The target was the bacterial transcriptional regulator GltC, possibly a single domain of it.

Target sequence: MDLRQLEYIVEIAEEKNITKAAKKLYITQSALNQTLLKLEKEIGEPLFERSKLNLYLTEIGKIYVEEAKKILEIKKKHMKKLMR

Starting antibody Fv, numbered sequentially along each chain: VH: DVQLQESGPSLVKPSQTLSLTCSVTGDSIKRGDWSWIRKFPGNRLEYMGYVSNDGETGYNPSLKSRISITRDTSKNQYYLDLNSVTTEDTATYYCANPNRGYWGQGTLVTVSA VL: DIVLTQSPATLSVTPGNSVSLSCRASQSVEDDLHWYQQKSHESPRLLIKYVFLRHSGIPSRFRGRGRGTRFRLSINSVETEDFGMYFCQQSLTLIDTFGGGTKLEIK

Structure prediction before any mutation:
């Protein structure tokens, strides 16, 4: 599991826009988009529905993002304990 | 297994309205975008328009004054109406969800007097 | 309007050889470029989406590459079932456009 991949997916979900998420992550839109597509292929299900006008989470996508946020929060708490 | 099936007339007279139905099984038309695409003699493909997950539509500008795409989510069907047809509208018509790779078998519609 | 220009119009090949098909966009389509195969009397079949990603069930001999305005579809060791029409499609704009196609035929 790549923690950066979790951050990428969470950022896409928050921005609801791959281009805006890529800018905040300091990577190209293509790099972020291909990362998402590869992950969805590995899972066997889309995490996002790509409508003409919208990008929104699928039901599996909602689960993925919820769990990803928990993992990222655990990392954050661990670093805080080390700094004390 | 997702299947799309076009139905409607195979022959339409000039100036009439061409009306087609796409019946979808195995997936809900409330998800994603659902399109009409036609192939002319000579293998040229033209994207005609779509109806989105929210029921919003978008039409190819070359067809905008003549085309209407609607849906019935209770029947899981969506529809094409093309007004004022001419012989240049003779084509094989496909319903499709291209992003998912779903295509109907296509229906040839001939416009002839 | 984004115009997709495919070349060559026709490509004759002996089974077992490899080919490369070209698609050029009149302006950047980012990675919203897809490839379809269509055999006579069949519906279009999605081969590759977003330049590189093979659709489910597509053999690994099909590979895509490119970015922006220049794209290629490669078929390594062409098989007899591969003959037919190949189209590129862009989905960057709300209204998609298709290339004019390349006919892959037996030499």
């Amino acid at each position: 599991m790549d923690l950066r991949q979790l951050e990428y997916i969470v950022e896409i979900a928050e921005e609801k826009n791959i281009t805006k998420a890529a800018k905040k992550l300091y990577i190209t839109q293509s790099a972020l988009n291909q990362t998402l597509l590869k992950l969805e292929k590995e899972i066997g299900e889309p995490l996002f529905e790509r409508s003409k006008l919208n990008l929104y989470l699928t039901e599996i996508g909602k689960i993925y993002v919820e769990e990803a946020k928990k993992i990222l929060e655990i990392k954050k708490k661990h670093m805080k304990k080390l700094m004390r | 297994d997702v299947q799309l099936q076009e139905s409607g007339p195979s022959l339409v007279k000039p100036s009439q309205t061409l009306s087609l139905t796409c019946s979808v099984t195995g997936d809900s038309i409330k998800r994603g975008d659902w399109s009409w695409i036609r192939k002319f003699p000579g293998n040229r493909l033209e994207y005609m328009g779509y109806v989105s997950n929210d029921g919003e539509t978008g039409y190819n500008p070359s067809l905008k004054s003549r085309i209407s795409i609607t849906r019935d989510t209770s029947k899981n069907q969506y529809y094409l109406d093309l007004n004022s047809v001419t012989t240049e509208d003779t084509a094989t018509y496909y319903c499709a969800n291209p992003n998912r790779g779903y295509w109907g078998q296509g229906t040839l519609v001939t416009v002839s007097a | 309007d984004i115009v997709l220009t495919q070349s060559p119009a026709t490509l004759s090949v002996t089974p077992g050889n490899s080919v490369s098909l070209s698609c050029r966009a009149s302006q950047s389509v980012e990675d919203d470029l897809h490839w379809y195969q269509q055999k006579s009397h069949e519906s279009p079949r999605l081969l590759i989406k977003y330049v590189f990603l093979r659709h489910s069930g597509i053999p690994s001999r099909f590979r895509g590459r490119g970015r922006g305005t220049r794209f290629r579809l490669s078929i390594n060791s062409v098989e007899t079932e591969d003959f037919g029409m190949y189209f590129c499609q862009q989905s960057l704009t709300l209204i998609d456009t298709f290339g004019g196609g390349t006919k892959l035929e037996i030499k």

All structures and binding effects described here were computational predictions, not experimental measurements.

## Trial 1

Heavy-chain D54E was predicted to leave binding about the same, so the starting design remained the incumbent. Both acidic side chains only grazed target N54 from CDR-H2, and the extra methylene established no firm contact.

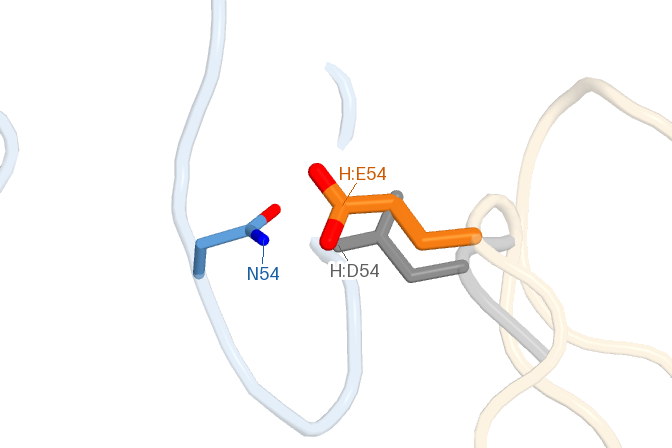
Heavy-chain D54E beside target N54, with the old side chain gray, the new one orange and target residues blue. The close-ups each come from a single predicted structure, whose polar contacts are dashed; the text goes by what most predictions agree on, which may be fewer bonds.

## Trial 2

Light-chain L53I/L92R was predicted to improve binding and became the incumbent. In CDR-L2, L53 had rested against target helix residues L37 and K41, whereas isoleucine met L37 and K38. Its earlier branching may have suited that surface better. Position 92 in CDR-L3 had no lasting target contact as either residue, but neither substitution was tested alone, so the credit could not be assigned.

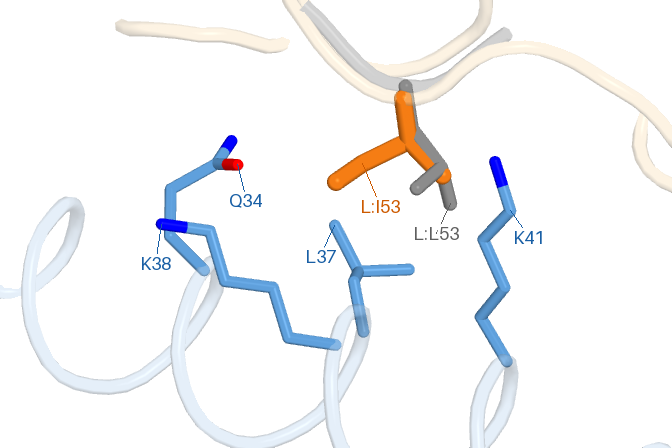
Light-chain L53I with target Q34, L37, K38 and K41.

## Trial 3

Light-chain D31F/I53M was predicted to impair binding severely and was discarded. In CDR-L1, D31 had contacted target S30 and hydrogen-bonded to N33 and Q34. Phenylalanine lay against Q34 and L37 but could not replace those bonds. Methionine at 53 left target L37 and K38 for E40 and P46, while heavy-chain D33 and N53 lost their hydrogen bonds to target S51. Either substitution could have unsettled the interface.

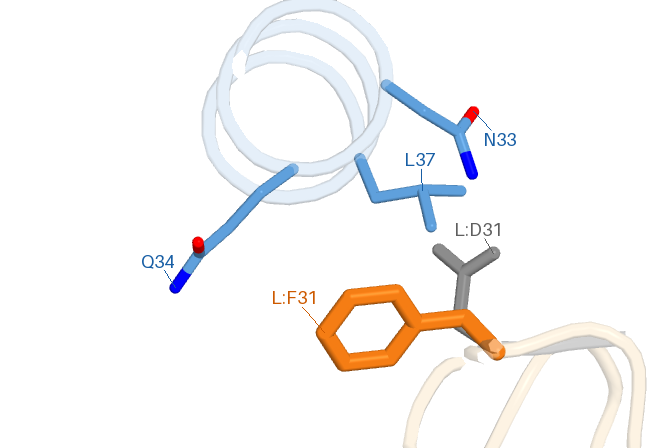
Light-chain D31F with target N33, Q34 and L37, the old binder overlaid on the new pose.

## Trial 4

Light-chain E30D made little difference to predicted binding, and the incumbent stood. This CDR-L1 position only brushed target Q29 before and after, so shortening the side chain probably had little to disturb.

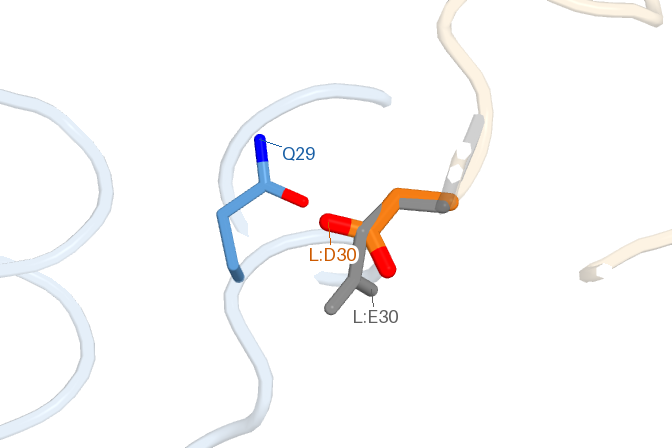
Light-chain E30D near target Q29.

## Trial 5

With light-chain L94I, predicted binding was essentially unchanged, and leucine was retained. Both CDR-L3 residues lay against target K52 and hydrogen-bonded to it through their own backbone, which may explain the tolerance. Elsewhere, light-chain D31 gained a hydrogen bond to target S30, heavy-chain N53 lost its bond to S51, and light-chain I53 lost contact with K38.

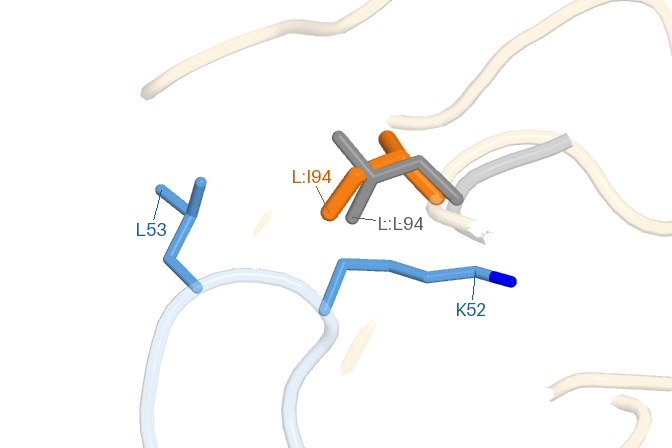
Light-chain L94I with target K52 and L53.

## Trial 6

Heavy-chain N99G was predicted to be roughly neutral and was not adopted. The CDR-H3 asparagine had made only glancing contact with target R50, and glycine made no consistent contact. The side chain apparently contributed little in this design.

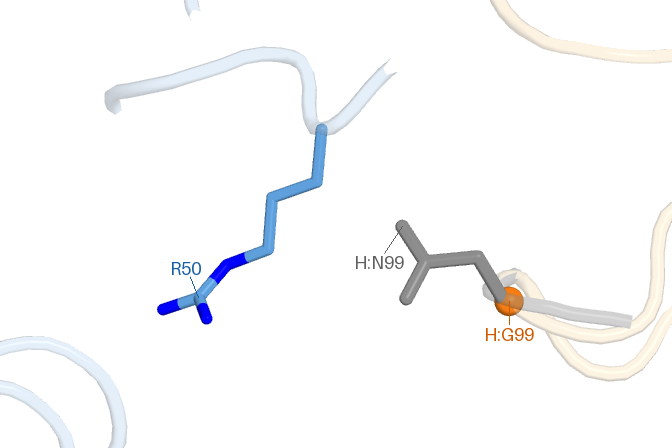
Heavy-chain N99G near target R50.

## Trial 7

Heavy-chain Y50H with light-chain Y50D was predicted to impair binding sharply, leaving the incumbent in place. The heavy-chain tyrosine in CDR-H2 had lain against target K52. The light-chain tyrosine in CDR-L2 had covered L37 and R50, with its backbone hydrogen-bonded to Q34. The variant could not be placed reliably on the target, so its contacts were unknown. Shrinking both large aromatics plausibly removed too much packing surface.

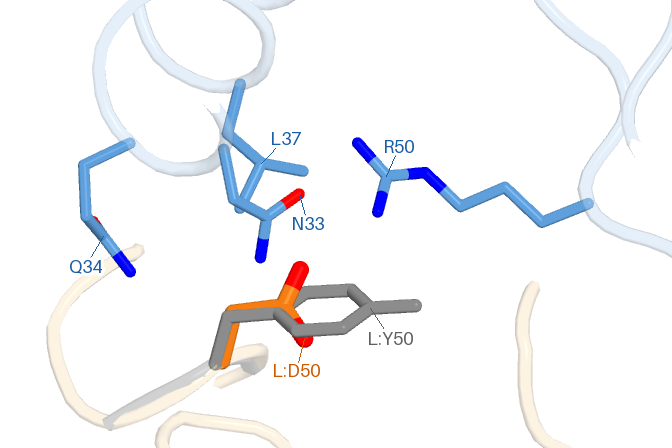
Light-chain Y50D with target N33, Q34, L37 and R50, the variant overlaid on the earlier design's pose.

## Trial 8

Heavy-chain Y50W was predicted to improve binding and was carried forward. Tyrosine had contacted target K52, while tryptophan reached both K52 and L53. The broader indole probably covered more of the lysine's aliphatic stem and the adjacent leucine. Light-chain D31 also gained a hydrogen bond to target S30, although that bond had appeared in trial 5 without a net benefit.

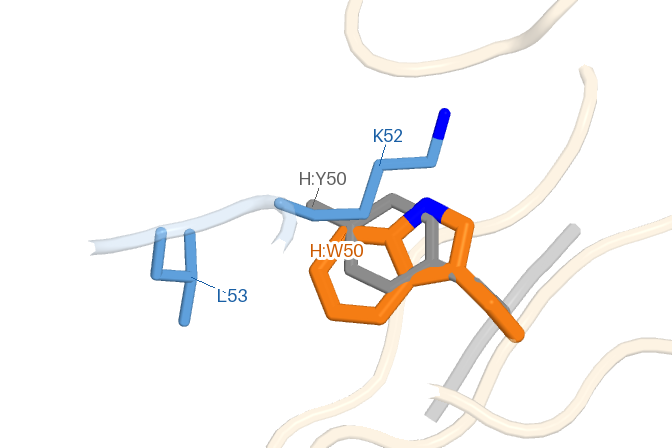
Heavy-chain Y50W with target K52 and L53.

## Trial 9

Heavy-chain W50F with light-chain Y50M was predicted to impair binding greatly and was rejected. Phenylalanine still reached target K52 and L53, but methionine kept none of the light-chain tyrosine's contacts with Q34, L37 and R50. Heavy-chain Y47 and S52 picked up contacts with the target loop, while hydrogen bonds to target S30, S51 and the R50 backbone disappeared. Losing the light-chain ring was the likelier cause, though the smaller heavy-chain ring may have contributed.

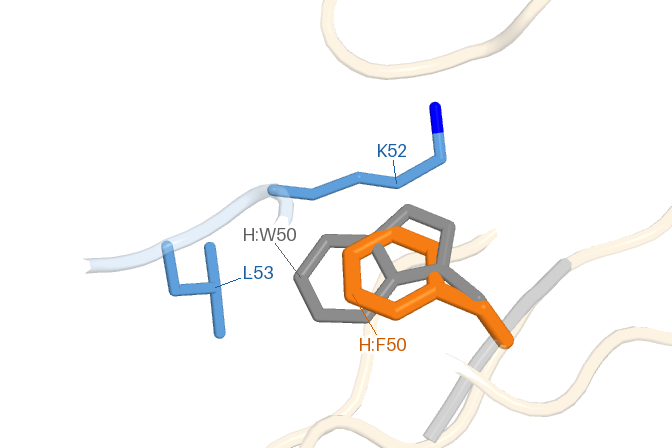
Heavy-chain W50F with target K52 and L53, the old binder overlaid on the new pose.

## Trial 10

Heavy-chain D54E, now alongside W50, again had no clear effect on predicted binding and was not kept. Neither acid held a contact with the target. A new backbone hydrogen bond from light-chain T93 to target K52 brought no evident advantage.

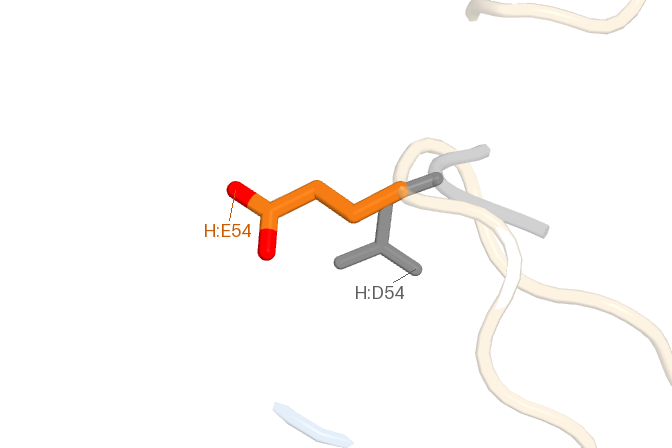
Heavy-chain D54E, with no target residue close enough to be drawn.

## Trial 11

Heavy-chain R31Y/N53K with light-chain Y50R was predicted to impair binding heavily, and the incumbent was retained. Heavy-chain position 31 in CDR-H1 lost its faint contacts with target E49 and Y56, and position 53 traded packing against Y56 for a slight touch on N54. Light-chain R50 formed a salt bridge with target E40 in place of the tyrosine's contacts.

The pose shifted, hydrogen bonds to target S30, S51 and Y56 were lost, and light-chain R92 came near the similarly charged target R50. The new salt bridge evidently did not compensate, though no single substitution could be blamed.

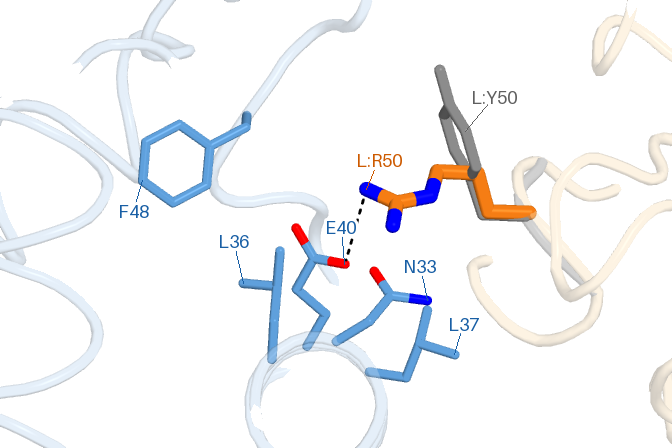
Light-chain Y50R with target N33, L36, L37, E40 and F48, the old binder overlaid on the new pose.

## Trial 12

Heavy-chain G32S/N53P/D54E was predicted to improve binding and replaced the incumbent. In CDR-H1, the backbone hydrogen bond from G32 to target Y56 gave way to a bond from serine to E49. Proline at 53 kept the packing against target Y56 and added S51. Position 54, previously unengaged, now lay against target L53 and hydrogen-bonded to N54 and Y56.

Because D54E alone had twice been neutral, its new contacts seemed to depend on the accompanying substitutions. Proline may have shaped CDR-H2 so that glutamate could reach, but this was not tested separately.

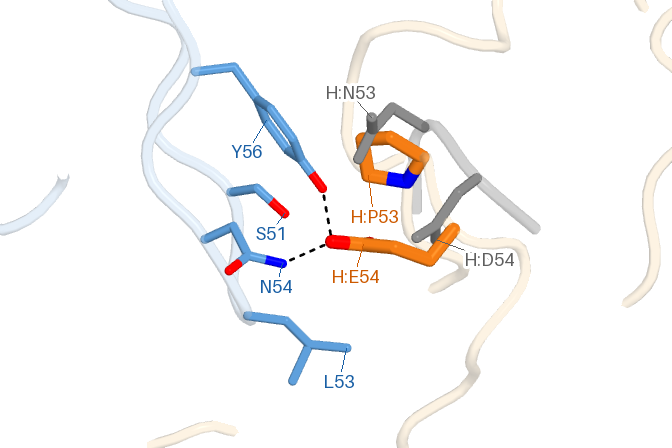
Heavy-chain N53P/D54E with target S51, L53, N54 and Y56.

## Trial 13

The heavy-chain reversions S32G/W50Y were predicted to impair binding and were dropped. Glycine only skimmed target E49, where serine had formed a hydrogen bond, and tyrosine kept K52 but lost L53. The result agreed with the advantage of tryptophan in trial 8, while leaving serine's own contribution unresolved.

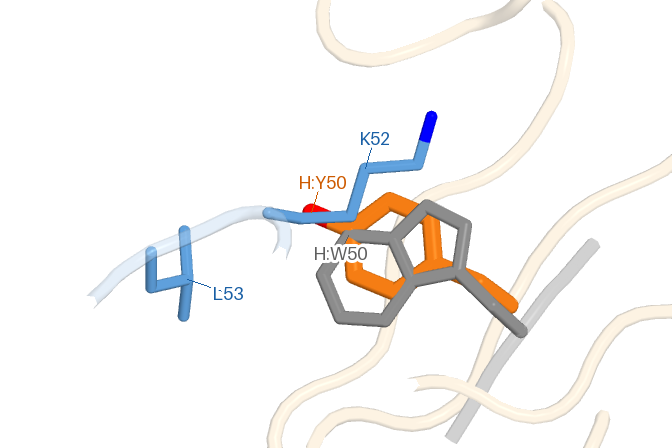
Heavy-chain W50Y with target K52 and L53.

## Trial 14

Heavy-chain E54F was predicted to impair binding, so glutamate stayed. Phenylalanine made only marginal contact with target Y56, giving up the packing against L53 and the hydrogen bonds to N54 and Y56. The bond between heavy-chain S32 and target E49 also vanished. With the neighboring proline in place, this position appeared to favor a flexible hydrogen-bond acceptor over a nonpolar ring.

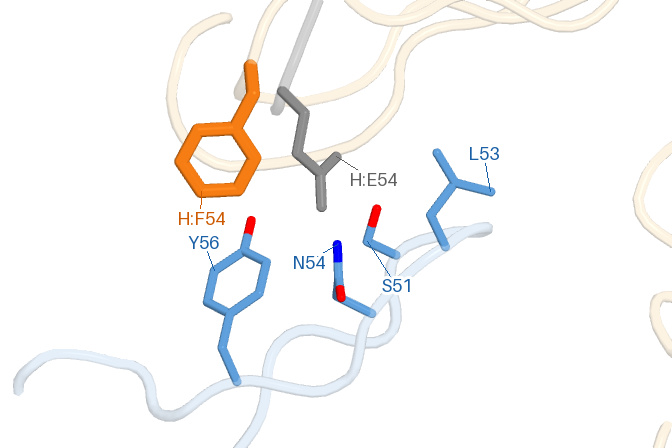
Heavy-chain E54F with target S51, L53, N54 and Y56.

## Trial 15

Heavy-chain S52V with light-chain S91D was predicted to impair binding and was set aside. The CDR-H2 serine had lightly touched target S51 and L53, whereas valine packed against K52 and L53. The new CDR-L3 aspartate only grazed K52, where serine had made no stable contact. Heavy-chain D33 lost its packing against K52, and heavy-chain S32 touched target E49 without hydrogen-bonding. Valine may have crowded the loop, or aspartate may have been poorly accommodated without a salt bridge.

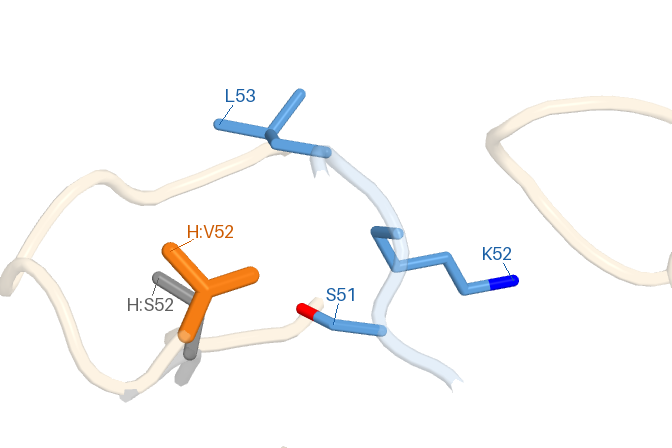
Heavy-chain S52V with target S51, K52 and L53.

## Trial 16

Heavy-chain W34R/P98L with light-chain E30D left predicted binding about level, and the incumbent stood. Neither heavy-chain position, in CDR-H1 and CDR-H3 respectively, engaged the target before or after, and light-chain position 30 lost only its faint contact with target Q29. Heavy-chain S32 again exchanged its hydrogen bond to target E49 for simple packing, suggesting that this bond was dispensable and did not alone explain the preceding setbacks.

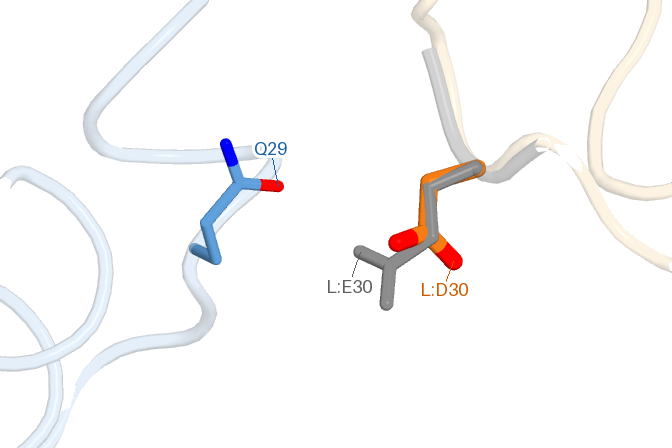
Light-chain E30D near target Q29.

## The best design

The design from trial 12 was the best overall. It carried heavy-chain G32S/Y50W/N53P/D54E and light-chain L53I/L92R, had a confidently modelled interface, and was predicted to improve binding greatly over the start.

Final sequence: VH: DVQLQESGPSLVKPSQTLSLTCSVTGDSIKRSDWSWIRKFPGNRLEYMGWVSPEGETGYNPSLKSRISITRDTSKNQYYLDLNSVTTEDTATYYCANPNRGYWGQGTLVTVSA VL: DIVLTQSPATLSVTPGNSVSLSCRASQSVEDDLHWYQQKSHESPRLLIKYVFIRHSGIPSRFRGRGRGTRFRLSINSVETEDFGMYFCQQSRTLIDTFGGGTKLEIK

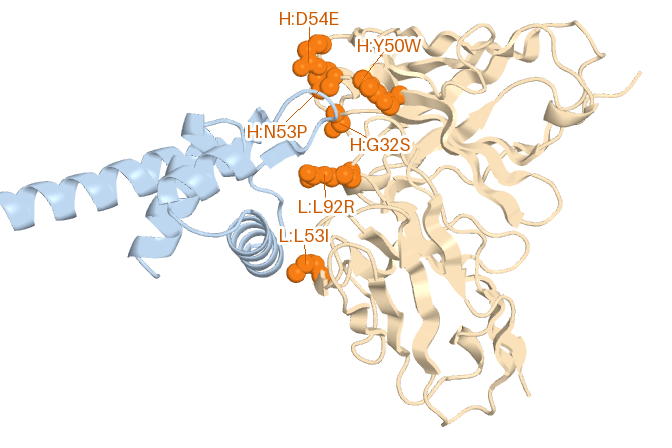
The final complex, with the target pale blue, the binder pale orange and side chains that differ from the start as orange spheres.

## What the predictions favored

The predictions favored close packing and polar contacts around the target's S51–N54 loop. Target K52 was central: heavy-chain W50 and D33 and light-chain L94 lay against it, light-chain D96 supplied a salt bridge, and the light-chain T93 and L94 backbones hydrogen-bonded to it. A broad aromatic was preferred at heavy-chain 50, where tryptophan also covered target L53.

Nearby, heavy-chain D33 hydrogen-bonded to target S51, and heavy-chain R100 paired with E49, although neither was varied. Heavy-chain P53 and E54, introduced with S32, provided a compact ring against target Y56 and an acceptor for N54 and Y56.

Along the target helix, the favored designs kept a small hydrogen-bonding acid at light-chain 31 for S30 and Q34, tyrosine at light-chain 50 against L37 and R50, and a branched hydrophobe at light-chain 53 against L37. Every variant lacking that tyrosine had far poorer predicted binding, though each also carried other substitutions.

The predictions argued against phenylalanine at heavy-chain 54 and, less conclusively, against an aromatic at light-chain 31 or pairing a bulkier heavy-chain 52 with an acidic light-chain 91. Substitutions that stayed at the margins of the interface generally offered little on their own.